# Recognition of a cupin β-sheet by a helical minibinder

The target was a cupin from an Actinomycetes bacterium, possibly one domain of a larger protein.

Target sequence: MEITTNKPWGREVLLYQGSGYAVKRIHLNESNQTSLHYHEVKHETILMLKGKLRIEIQESGKVASEIFLASGEHFCISPKIIHRMRSIGEDSIYFEAQTDHLDDVIRISDDFGRN

Starting sequence of the 94-residue binder: EEEEEEEEEEEEEEENEKKLEELEEIIEKIVEAHKNGTEFVSDPLLDYIEAIIKEDENEEVREQAVVVVVVILFLSDKYAKRAREIFKKYVKKR

A model of the two together, with the target as the first chain:
């Protein structure tokens, strides 16, 4: 049973949750971005399905960097790594596999004022 | 005649629901094995999942089979490479 949650930048669809893990499909609207945030304990892997995704990455004490994902590529995000996803030029659709810590989000900056 | 068409639709929905339940059970077995330090994934399992992705007529069933592949890529070092290959084929076909 799919569960859809609307976000100001698009939507996420919960495709699986059980036994300590979850999988979502994320729809990120063109030229929108998620909050800049990190997770205390959540491990996640992004699997790019459609579009082009920019991932901003900040490790403690380092200069911010960025990664671009195209369809078929993946990227792993460890706990406490500050990150933000942004769609480039078109809507992005990607899978997000994660440990089951769905509320584990600490927002640093948000285009939509959700802190 | 309308009853026959409605009965066929119910049978297809029941078949698809059973497929979705089976795929979710497979995910649970993969996750449980991972937590116990063992491996449920095998090449025959991946053959079965890949066939569903390629051939099933129902998009929801195909997507749930892709979720199995995503879970394998996330949890199984041994089968991550093959899972990634299947995922790339799915993306390319879309």
């Amino acid at each position: 049973m799919e569960i859809t949650t609307n976000k100001p930048w698009g939507r996420e669809v919960l495709l699986y949750q059980g036994s300590g893990y979850a999988v979502k499909r994320i729809h990120l609207n063109e030229s929108n971005q998620t909050s800049l945030h990190y997770h205390e304990v959540k491990h996640e892997t992004i699997l790019m399905l459609k579009g082009k995704l920019r991932i901003e990455i900040q490790e403690s004490g380092k200069v911010a960097s960025e990664i671009f994902l195209a369809s078929g590529e993946h990227f792993c995000i460890s706990p406490k790594i500050i990150h933000r996803m942004r769609s480039i030029g078109e809507d992005s659709i990607y899978f997000e596999a994660q440990t089951d810590h769905l509320d584990d989000v600490i927002r640093i900056s948000d285009d939509f004022g959700r802190n | 005649e309308e009853e026959e068409e409605e009965e066929e639709e119910e049978e297809e929905e029941e078949e698809n629901e059973k497929k979705l339940e089976e795929l979710e059970e497979i995910i649970e077995k993969i996750v449980e094995a991972h937590k116990n330090g063992t491996e449920f994934v095998s090449d025959p399992l991946l053959d079965y999942i890949e066939a569903i992705i390629k051939e099933d007529e129902n998009e929801e069933v195909r997507e749930q089979a892709v979720v199995v592949v995503v879970v394998i890529l996330f949890l199984s070092d041994k089968y991550a490479k093959r899972a990634r290959e299947i995922f790339k084929k799915y993306v390319k076909k879309r």

The site lay mostly on β-strands. Target residues L15, V23, L47, L49 and F95 formed a nonpolar surface, bordered by Y16, Y21, H74 and the charged E2 and R25. Binder helix 3 lay across this surface, with helix 1 beside target Y16 and helix 4 toward target L49 and G72.

All structures and outcomes described here were predicted by computation, and none was measured. Each trial started from the best design so far and was compared with it. Substitutions were carried forward only when predicted binding improved.

## Trial 1: E63I + K88S

Binder E63, in helix 3, formed a salt bridge with target R25, touched L15 and lay near the like-charged E2. K88, in helix 4, rested against target G72.

Predicted affinity decreased sharply, and the variant had no reliable placement on the target. Isoleucine removed a possible repulsion but also the salt bridge, which may have mattered more. The shorter serine could also have contributed.

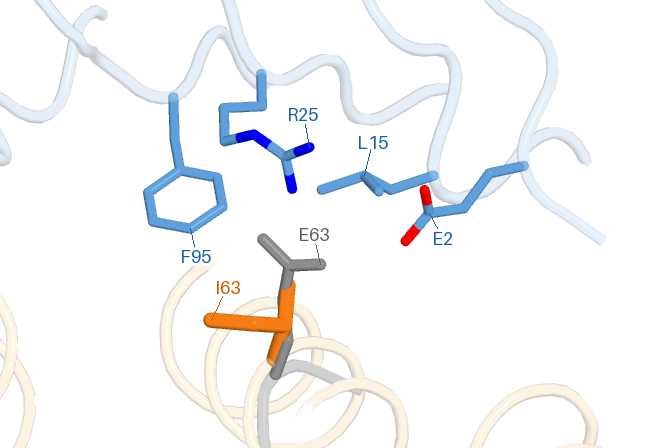
Binder E63I, overlaid on the earlier pose near target E2, L15, R25 and F95, with the old side chain gray, the new one orange and target residues blue. Throughout, dashed lines are the polar contacts of just the one model drawn; the text goes by what most predictions agree on, which may be fewer bonds.

## Trial 2: I27A + E63W + R84H

Binder I27, in helix 1, leaned on target Y16, E63 paired with target R25, and R84, in helix 4, touched target H74.

The combination was predicted to weaken binding, and its pose was uncertain. Alanine offers an aromatic ring little surface, and tryptophan cannot form a salt bridge, but the individual effects could not be separated.

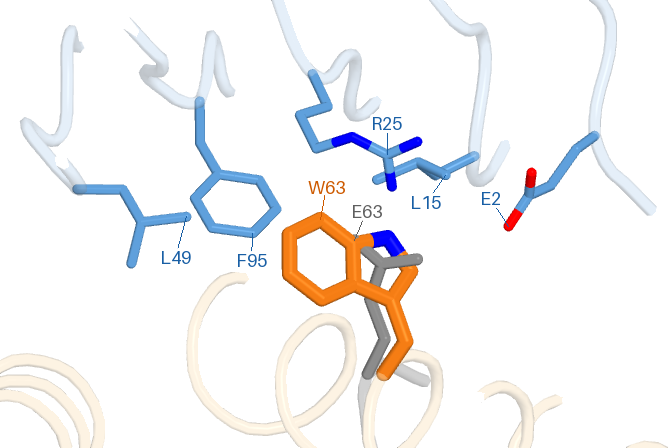
Binder E63W among target E2, L15, R25, L49 and F95.

## Trial 3: E24D + H34F

Both positions lay in helix 1, where binder E24 contacted target Y16 and H34 grazed target Y21.

Predicted affinity fell, and no dependable pose emerged. Aspartate is shorter than glutamate and less favorable in a helix, but these peripheral contacts offered no clear explanation.

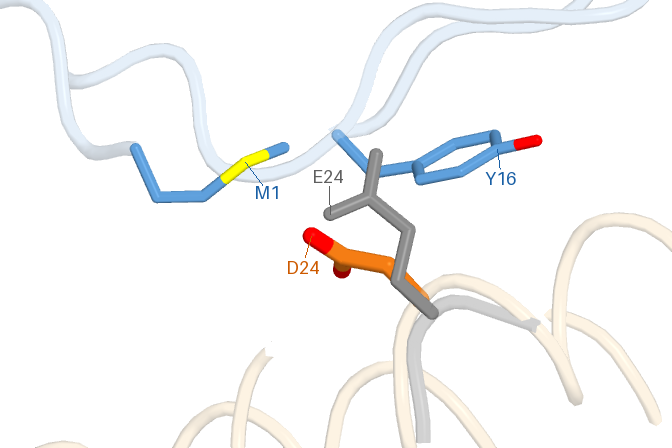
Binder E24D with target M1 and Y16.

## Trial 4: L73F + L75I + F87Y

In helix 3, binder L73 touched target L47 and L75 touched target Y21. In helix 4, F87 lay against target L47, M48, G72 and F95.

Predicted affinity increased, and all three substitutions were kept. F73 reached target T45 and H74 as well as L47, while I75 stayed against Y21. Y87 preserved the ring contacts and added hydrogen bonds to the target backbone at L47 and M48. Binder F74 also gained target H43 and T99, and E63 gained F95. Broader packing and a hydroxyl able to satisfy backbone groups probably both helped, although neither was tested alone.

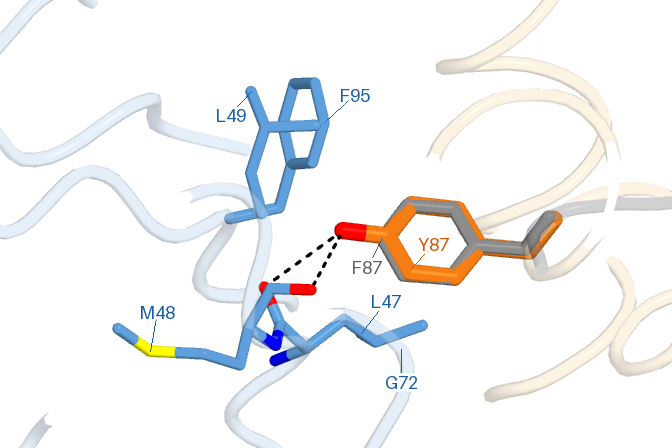
Binder F87Y beside target L47, M48, L49, G72 and F95.

## Trial 5: V70I

Binder V70, in helix 3, sat against target V23, L47 and F95.

This single substitution was predicted to strengthen binding and was carried forward. I70 touched the same residues. Isoleucine keeps valine's β-branch while adding a carbon, so it probably filled the nonpolar space more completely.

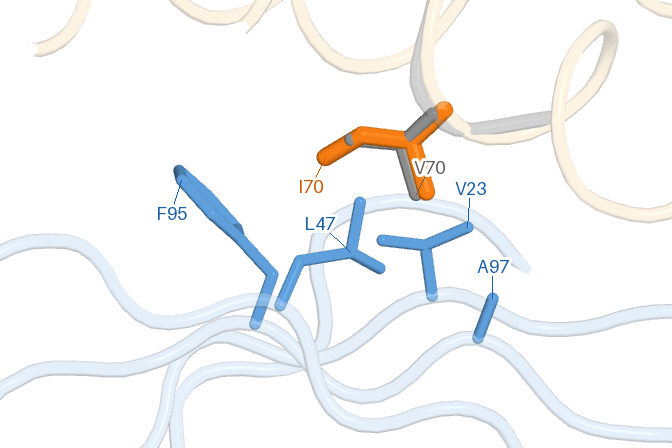
Binder V70I facing target V23, L47, F95 and A97.

## Trial 6: K35R + F74G

Binder K35, in helix 1, hydrogen-bonded to the backbone of target S19. F74, in helix 3, was surrounded by target Y21, H43, E44, T45, A97, Q98 and T99.

Predicted affinity decreased. R35 kept the hydrogen bond, whereas G74 only brushed Y21, and a new contact between binder V71 and target Y21 did not make up the difference. Loss of the ring was the likely cause, perhaps compounded by glycine's tendency to loosen helices.

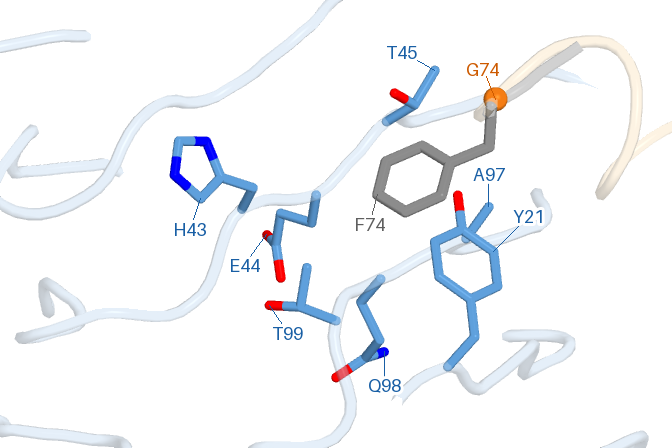
Binder F74G amid target Y21, H43, E44, T45, A97, Q98 and T99.

## Trial 7: E63L + V66I + Y87I

Binder E63 paired with target R25, and V66, a helical turn away, touched target F95. Y87 supplied ring packing and hydrogen bonds to the backbone of target L47 and M48.

Binding was predicted to be much weaker, and the binder could not be placed with confidence. The nonpolar replacements could reproduce neither the salt bridge nor the hydrogen bonds, and either loss may have been costly.

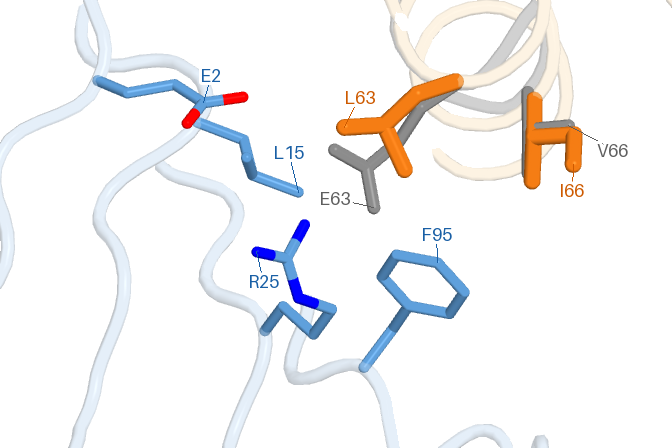
Binder E63L + V66I, overlaid on the earlier pose near target E2, L15, R25 and F95.

## Trial 8: I70Y + V71K + Y90F

Binder I70 lay against target V23, L47 and F95, and its neighbor V71 skimmed V23. Y90, in helix 4, rested on target L49.

A large decrease in predicted affinity followed, with the pose unresolved. Tyrosine may have been too bulky for a space that suited isoleucine, and lysine brought charge toward a nonpolar surface. The effect of removing the Y90 hydroxyl remained unknown.

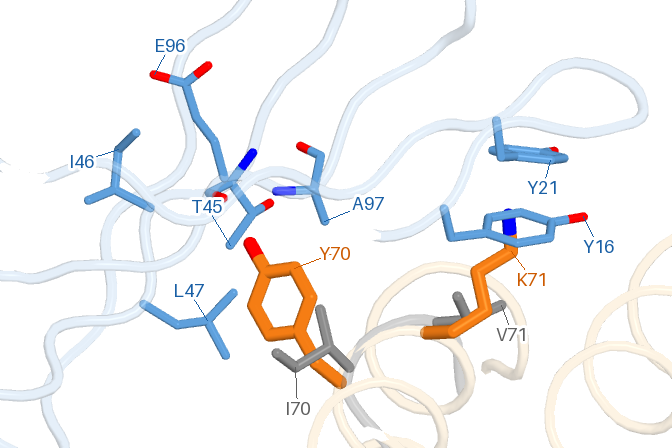
Binder I70Y + V71K, overlaid on the earlier pose near target Y16, Y21, T45, L47 and A97.

## Trial 9: Y87S + Y90A

Binder Y87 hydrogen-bonded to the target backbone and covered L47, M48, G72 and F95, while Y90 covered target L49.

The pair was predicted to weaken binding greatly. S87 hardly reached target L47, and A90 made no lasting contact. Binder V91 gained target F95 but lost S71 and G72, and F73 lost target L47. Serine retains a hydroxyl, but apparently lacked the length to deliver it to the backbone.

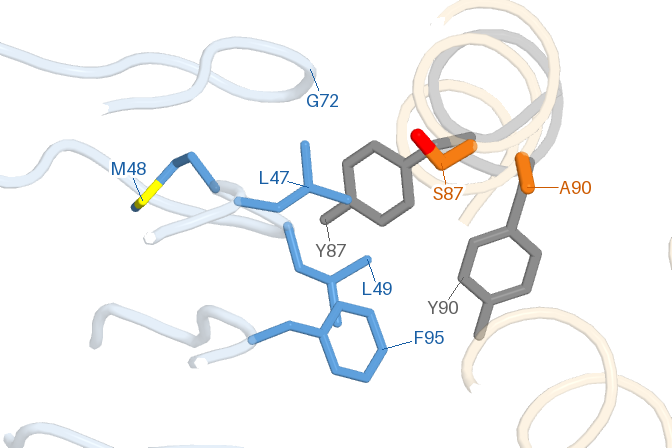
Binder Y87S + Y90A opposite target L47, M48, L49, G72 and F95.

## Trial 10: Y87T + Y90R

The same helix 4 tyrosines were replaced, Y87 from beside target L47 and M48, and Y90 from beside target L49.

Predicted affinity dropped steeply, and the binder's position was uncertain. Threonine probably shared serine's lack of reach, while arginine put a charge where a ring had met a leucine.

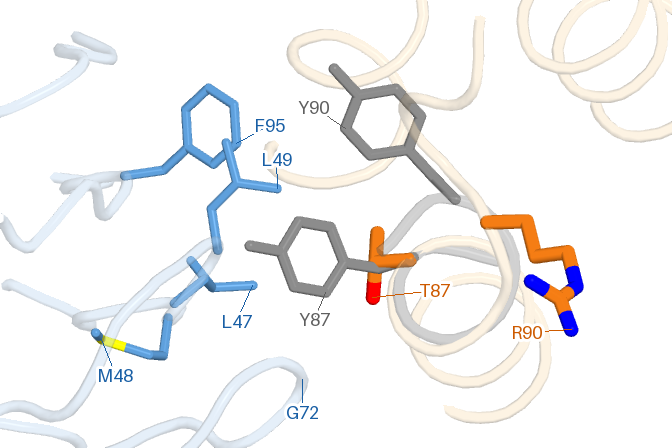
Binder Y87T + Y90R, overlaid on the earlier pose near target L47, M48, L49, G72 and F95.

## Trial 11: E63L + R94L

Binder E63 touched target L15 and F95 and paired with R25. The terminal R94 lay against target L49.

The modelled affinity decreased markedly. Both leucines kept the nonpolar contacts of the residues they replaced, but the salt bridge disappeared. Binder Y90 also lost target L49, and V91 lost target S71. The result suggested that packing at position 63 could not replace charge pairing, although the disturbance to helix 4 may have shared the blame.

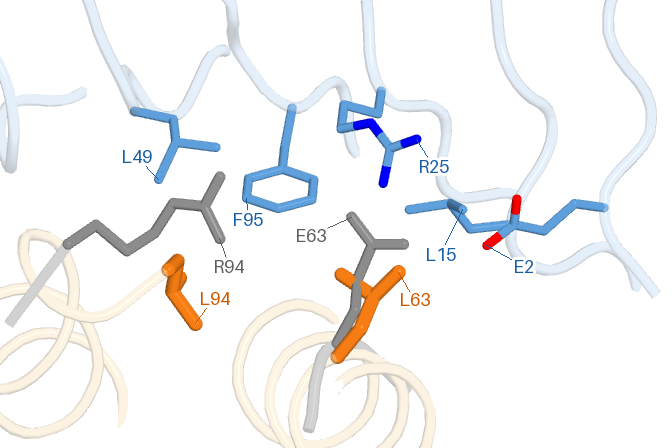
Binder E63L + R94L with target E2, L15, R25, L49 and F95.

## Trial 12: I70L + Y90V

Binder I70 contacted target V23, L47 and F95, and Y90 contacted target L49.

These substitutions were predicted to weaken binding substantially. L70 no longer reached V23, and V90 had no persistent partner. Binder E63 also lost target F95, and Y87 lost target G72. Leucine matches isoleucine in size but branches farther from the backbone, so shape may have mattered alongside the missing ring at position 90.

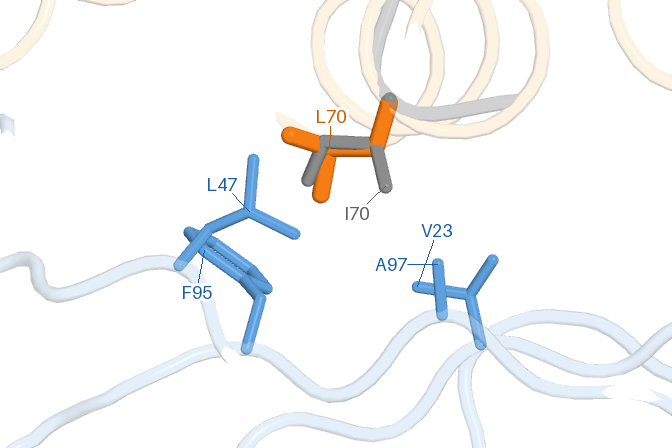
Binder I70L facing target V23, L47, F95 and A97.

## Trial 13: E28D + R84L

Binder E28, in helix 1, lay against target Y16 and hydrogen-bonded to both Y16 and S19. R84 by now made only glancing contact with target H74.

Predicted affinity rose, and both substitutions were retained. D28 kept only the hydrogen bond to Y16, and L84 remained marginal to H74. The contacts did not explain the gain, though a shorter carboxylate side chain might give up less freedom on binding.

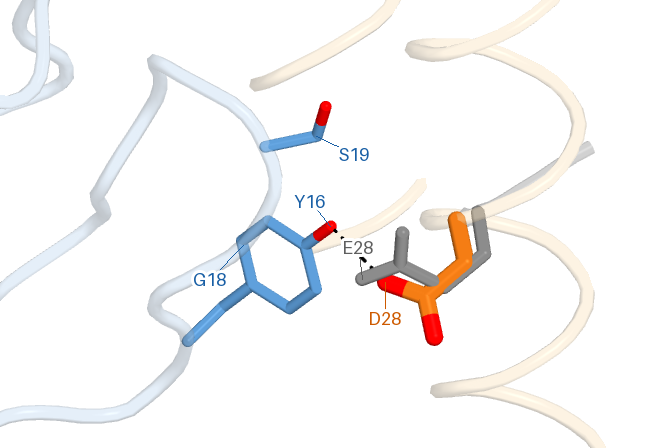
Binder E28D near target Y16, G18 and S19.

## Trial 14: E63A + Q64R

Binder E63 formed its salt bridge with target R25 and touched L15 and F95. The adjacent Q64 grazed target L15.

The prediction was for far weaker binding, without a trustworthy pose. Alanine removed both charge and packing surface, and the new arginine may have been repelled by target R25.

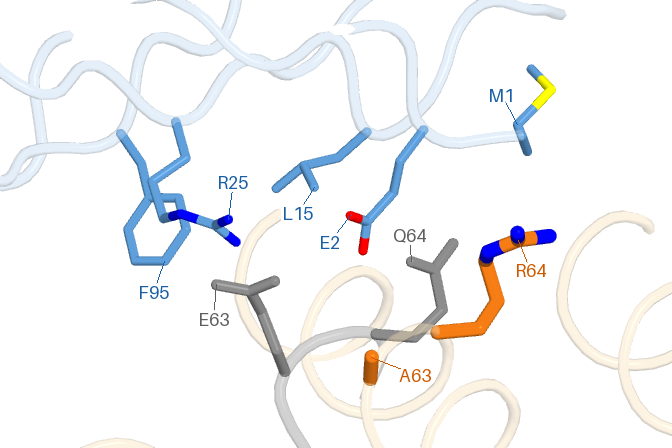
Binder E63A + Q64R near target M1, E2, L15, R25 and F95.

## Trial 15: K35Y + F73I + L84Q

Binder K35 touched target S19, F73 spanned target T45, L47 and H74, and L84 lay at the fringe of H74.

Predicted affinity decreased strongly. Y35 only brushed target S19 and G20, and neither I73 nor Q84 held a contact. Binder F74 lost target E44 and T99, and K88 lost target G72. Of the replaced residues, F73 had the broadest contact, making its loss the likeliest contributor.

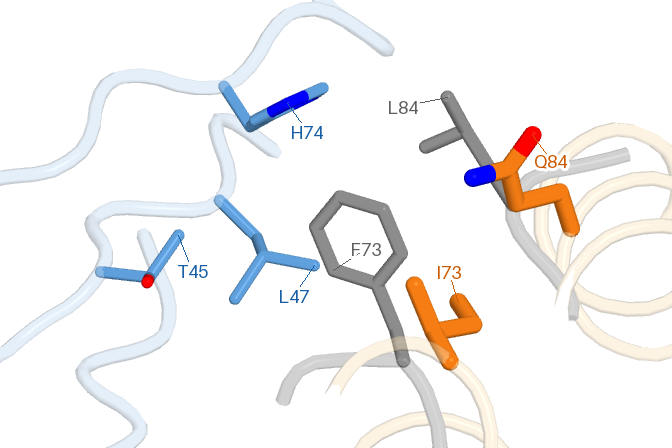
Binder F73I + L84Q beside target T45, L47 and H74.

## Trial 16: I27V + D28M

Both binder residues engaged target Y16, I27 through nonpolar contact and D28 through a hydrogen bond.

The change was predicted to weaken binding. V27 still touched Y16, but M28 lost the hydrogen bond and scarcely met the ring. Farther away, binder F73, F74 and Y87 lost target T45, H43 and G72, respectively. The polar link to Y16 may therefore have helped seat the whole binder.

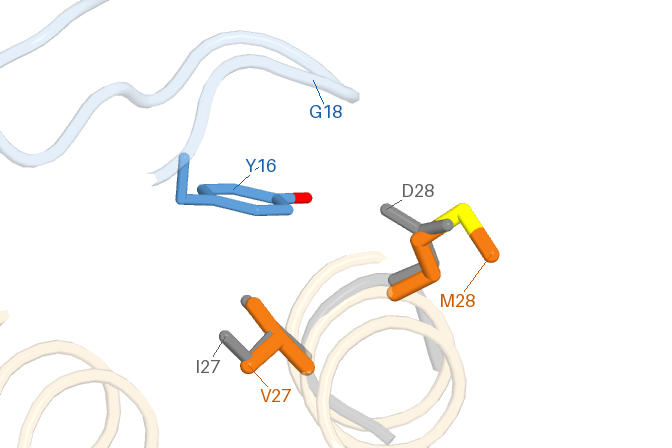
Binder D28M + I27V beside target Y16 and G18.

## Trial 17: Q64M + K89I

Binder Q64 lightly touched target L15, while K89, in helix 4, had no regular target partner.

An increase in predicted affinity made this the best design so far. M64 still only grazed L15, and I89 remained out of contact. Binder Y90 gained target F95, E24 lost target Y16, and E63 lay less closely against R25 while keeping the salt bridge. Any benefit may have been indirect, since the new side chains added no contacts.

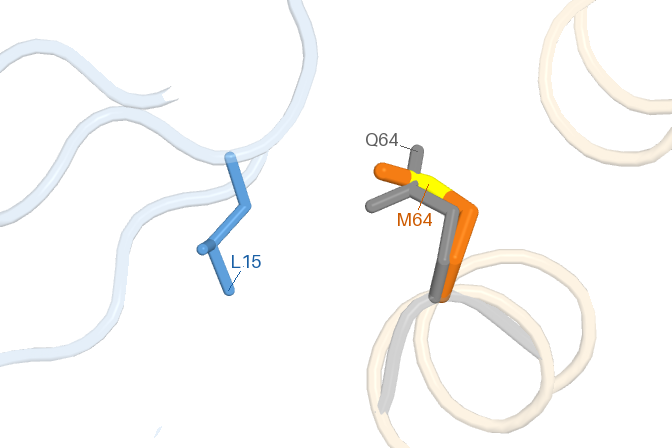
Binder Q64M next to target L15.

## Trial 18: V31F + V91E

Binder V31, in helix 1, rested on target S19 and Y21. V91, in helix 4, rested on target S71 and G72.

Predicted affinity fell considerably. F31 added target Y16 and E91 added target L49, but binder I70 lost target V23, and F74 lost H43 and T99. Larger side chains at the edges may have displaced the center of the interface, and a carboxylate beside L49 may have been costly to bury.

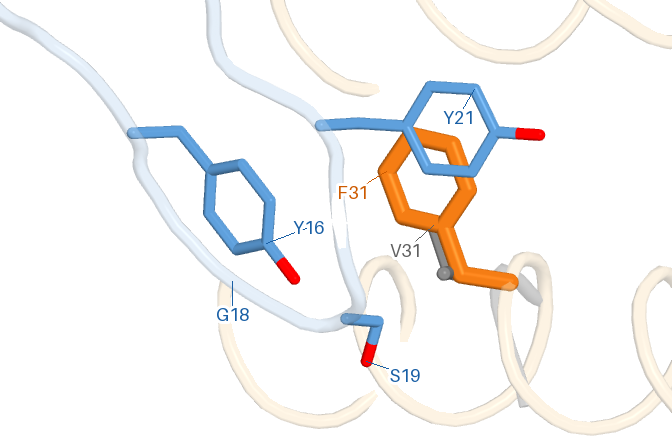
Binder V31F among target Y16, G18, S19 and Y21.

## The final design

The best design overall came from trial 17 and carried E28D + Q64M + V70I + L73F + L75I + R84L + F87Y + K89I. It was predicted to bind far more strongly than the starting design, with a confidently modelled interface.

Final sequence: EEEEEEEEEEEEEEENEKKLEELEEIIDKIVEAHKNGTEFVSDPLLDYIEAIIKEDENEEVREMAVVVVIVIFFISDKYAKRALEIYKIYVKKR

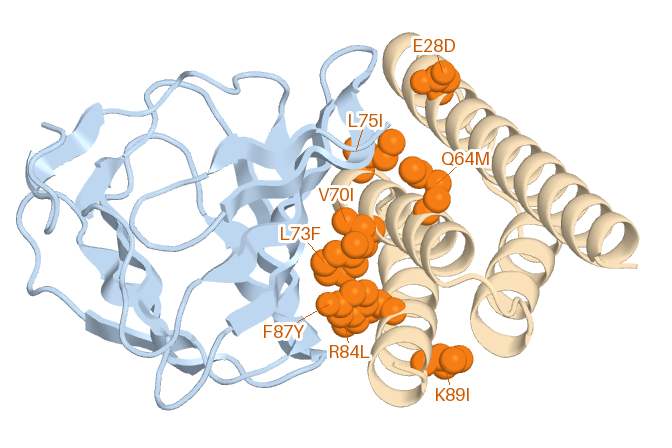
The final complex, with the target pale blue, the binder pale orange and side chains that differ from the start as orange spheres.

## What this target wants from a binder

The predictions favored a closely fitted nonpolar center on binder helix 3. Isoleucine at position 70, against target V23, L47 and F95, was the only gain traced to a single substitution. They also favored phenylalanine at 73, spanning target T45, L47 and H74, and at 74, between target Y21, T45 and A97. On helix 4, they favored tyrosine at 87, which combined packing with hydrogen bonds to the target backbone, and tyrosine at 90, over target L49 and F95.

Polar partners were favored at the margins: glutamate at binder position 63 for target R25, and aspartate at 28 for target Y16. Every variant lacking E63 had lower predicted affinity despite the nearby target E2, although each carried other substitutions too.

With the same caution about combined changes, the predictions argued against replacing the interface rings with small side chains, putting leucine or tyrosine at 70, introducing charge at 71, 90 or 91, and adding bulk at 31. New contacts at the rim were not predicted to compensate for losing those at the center.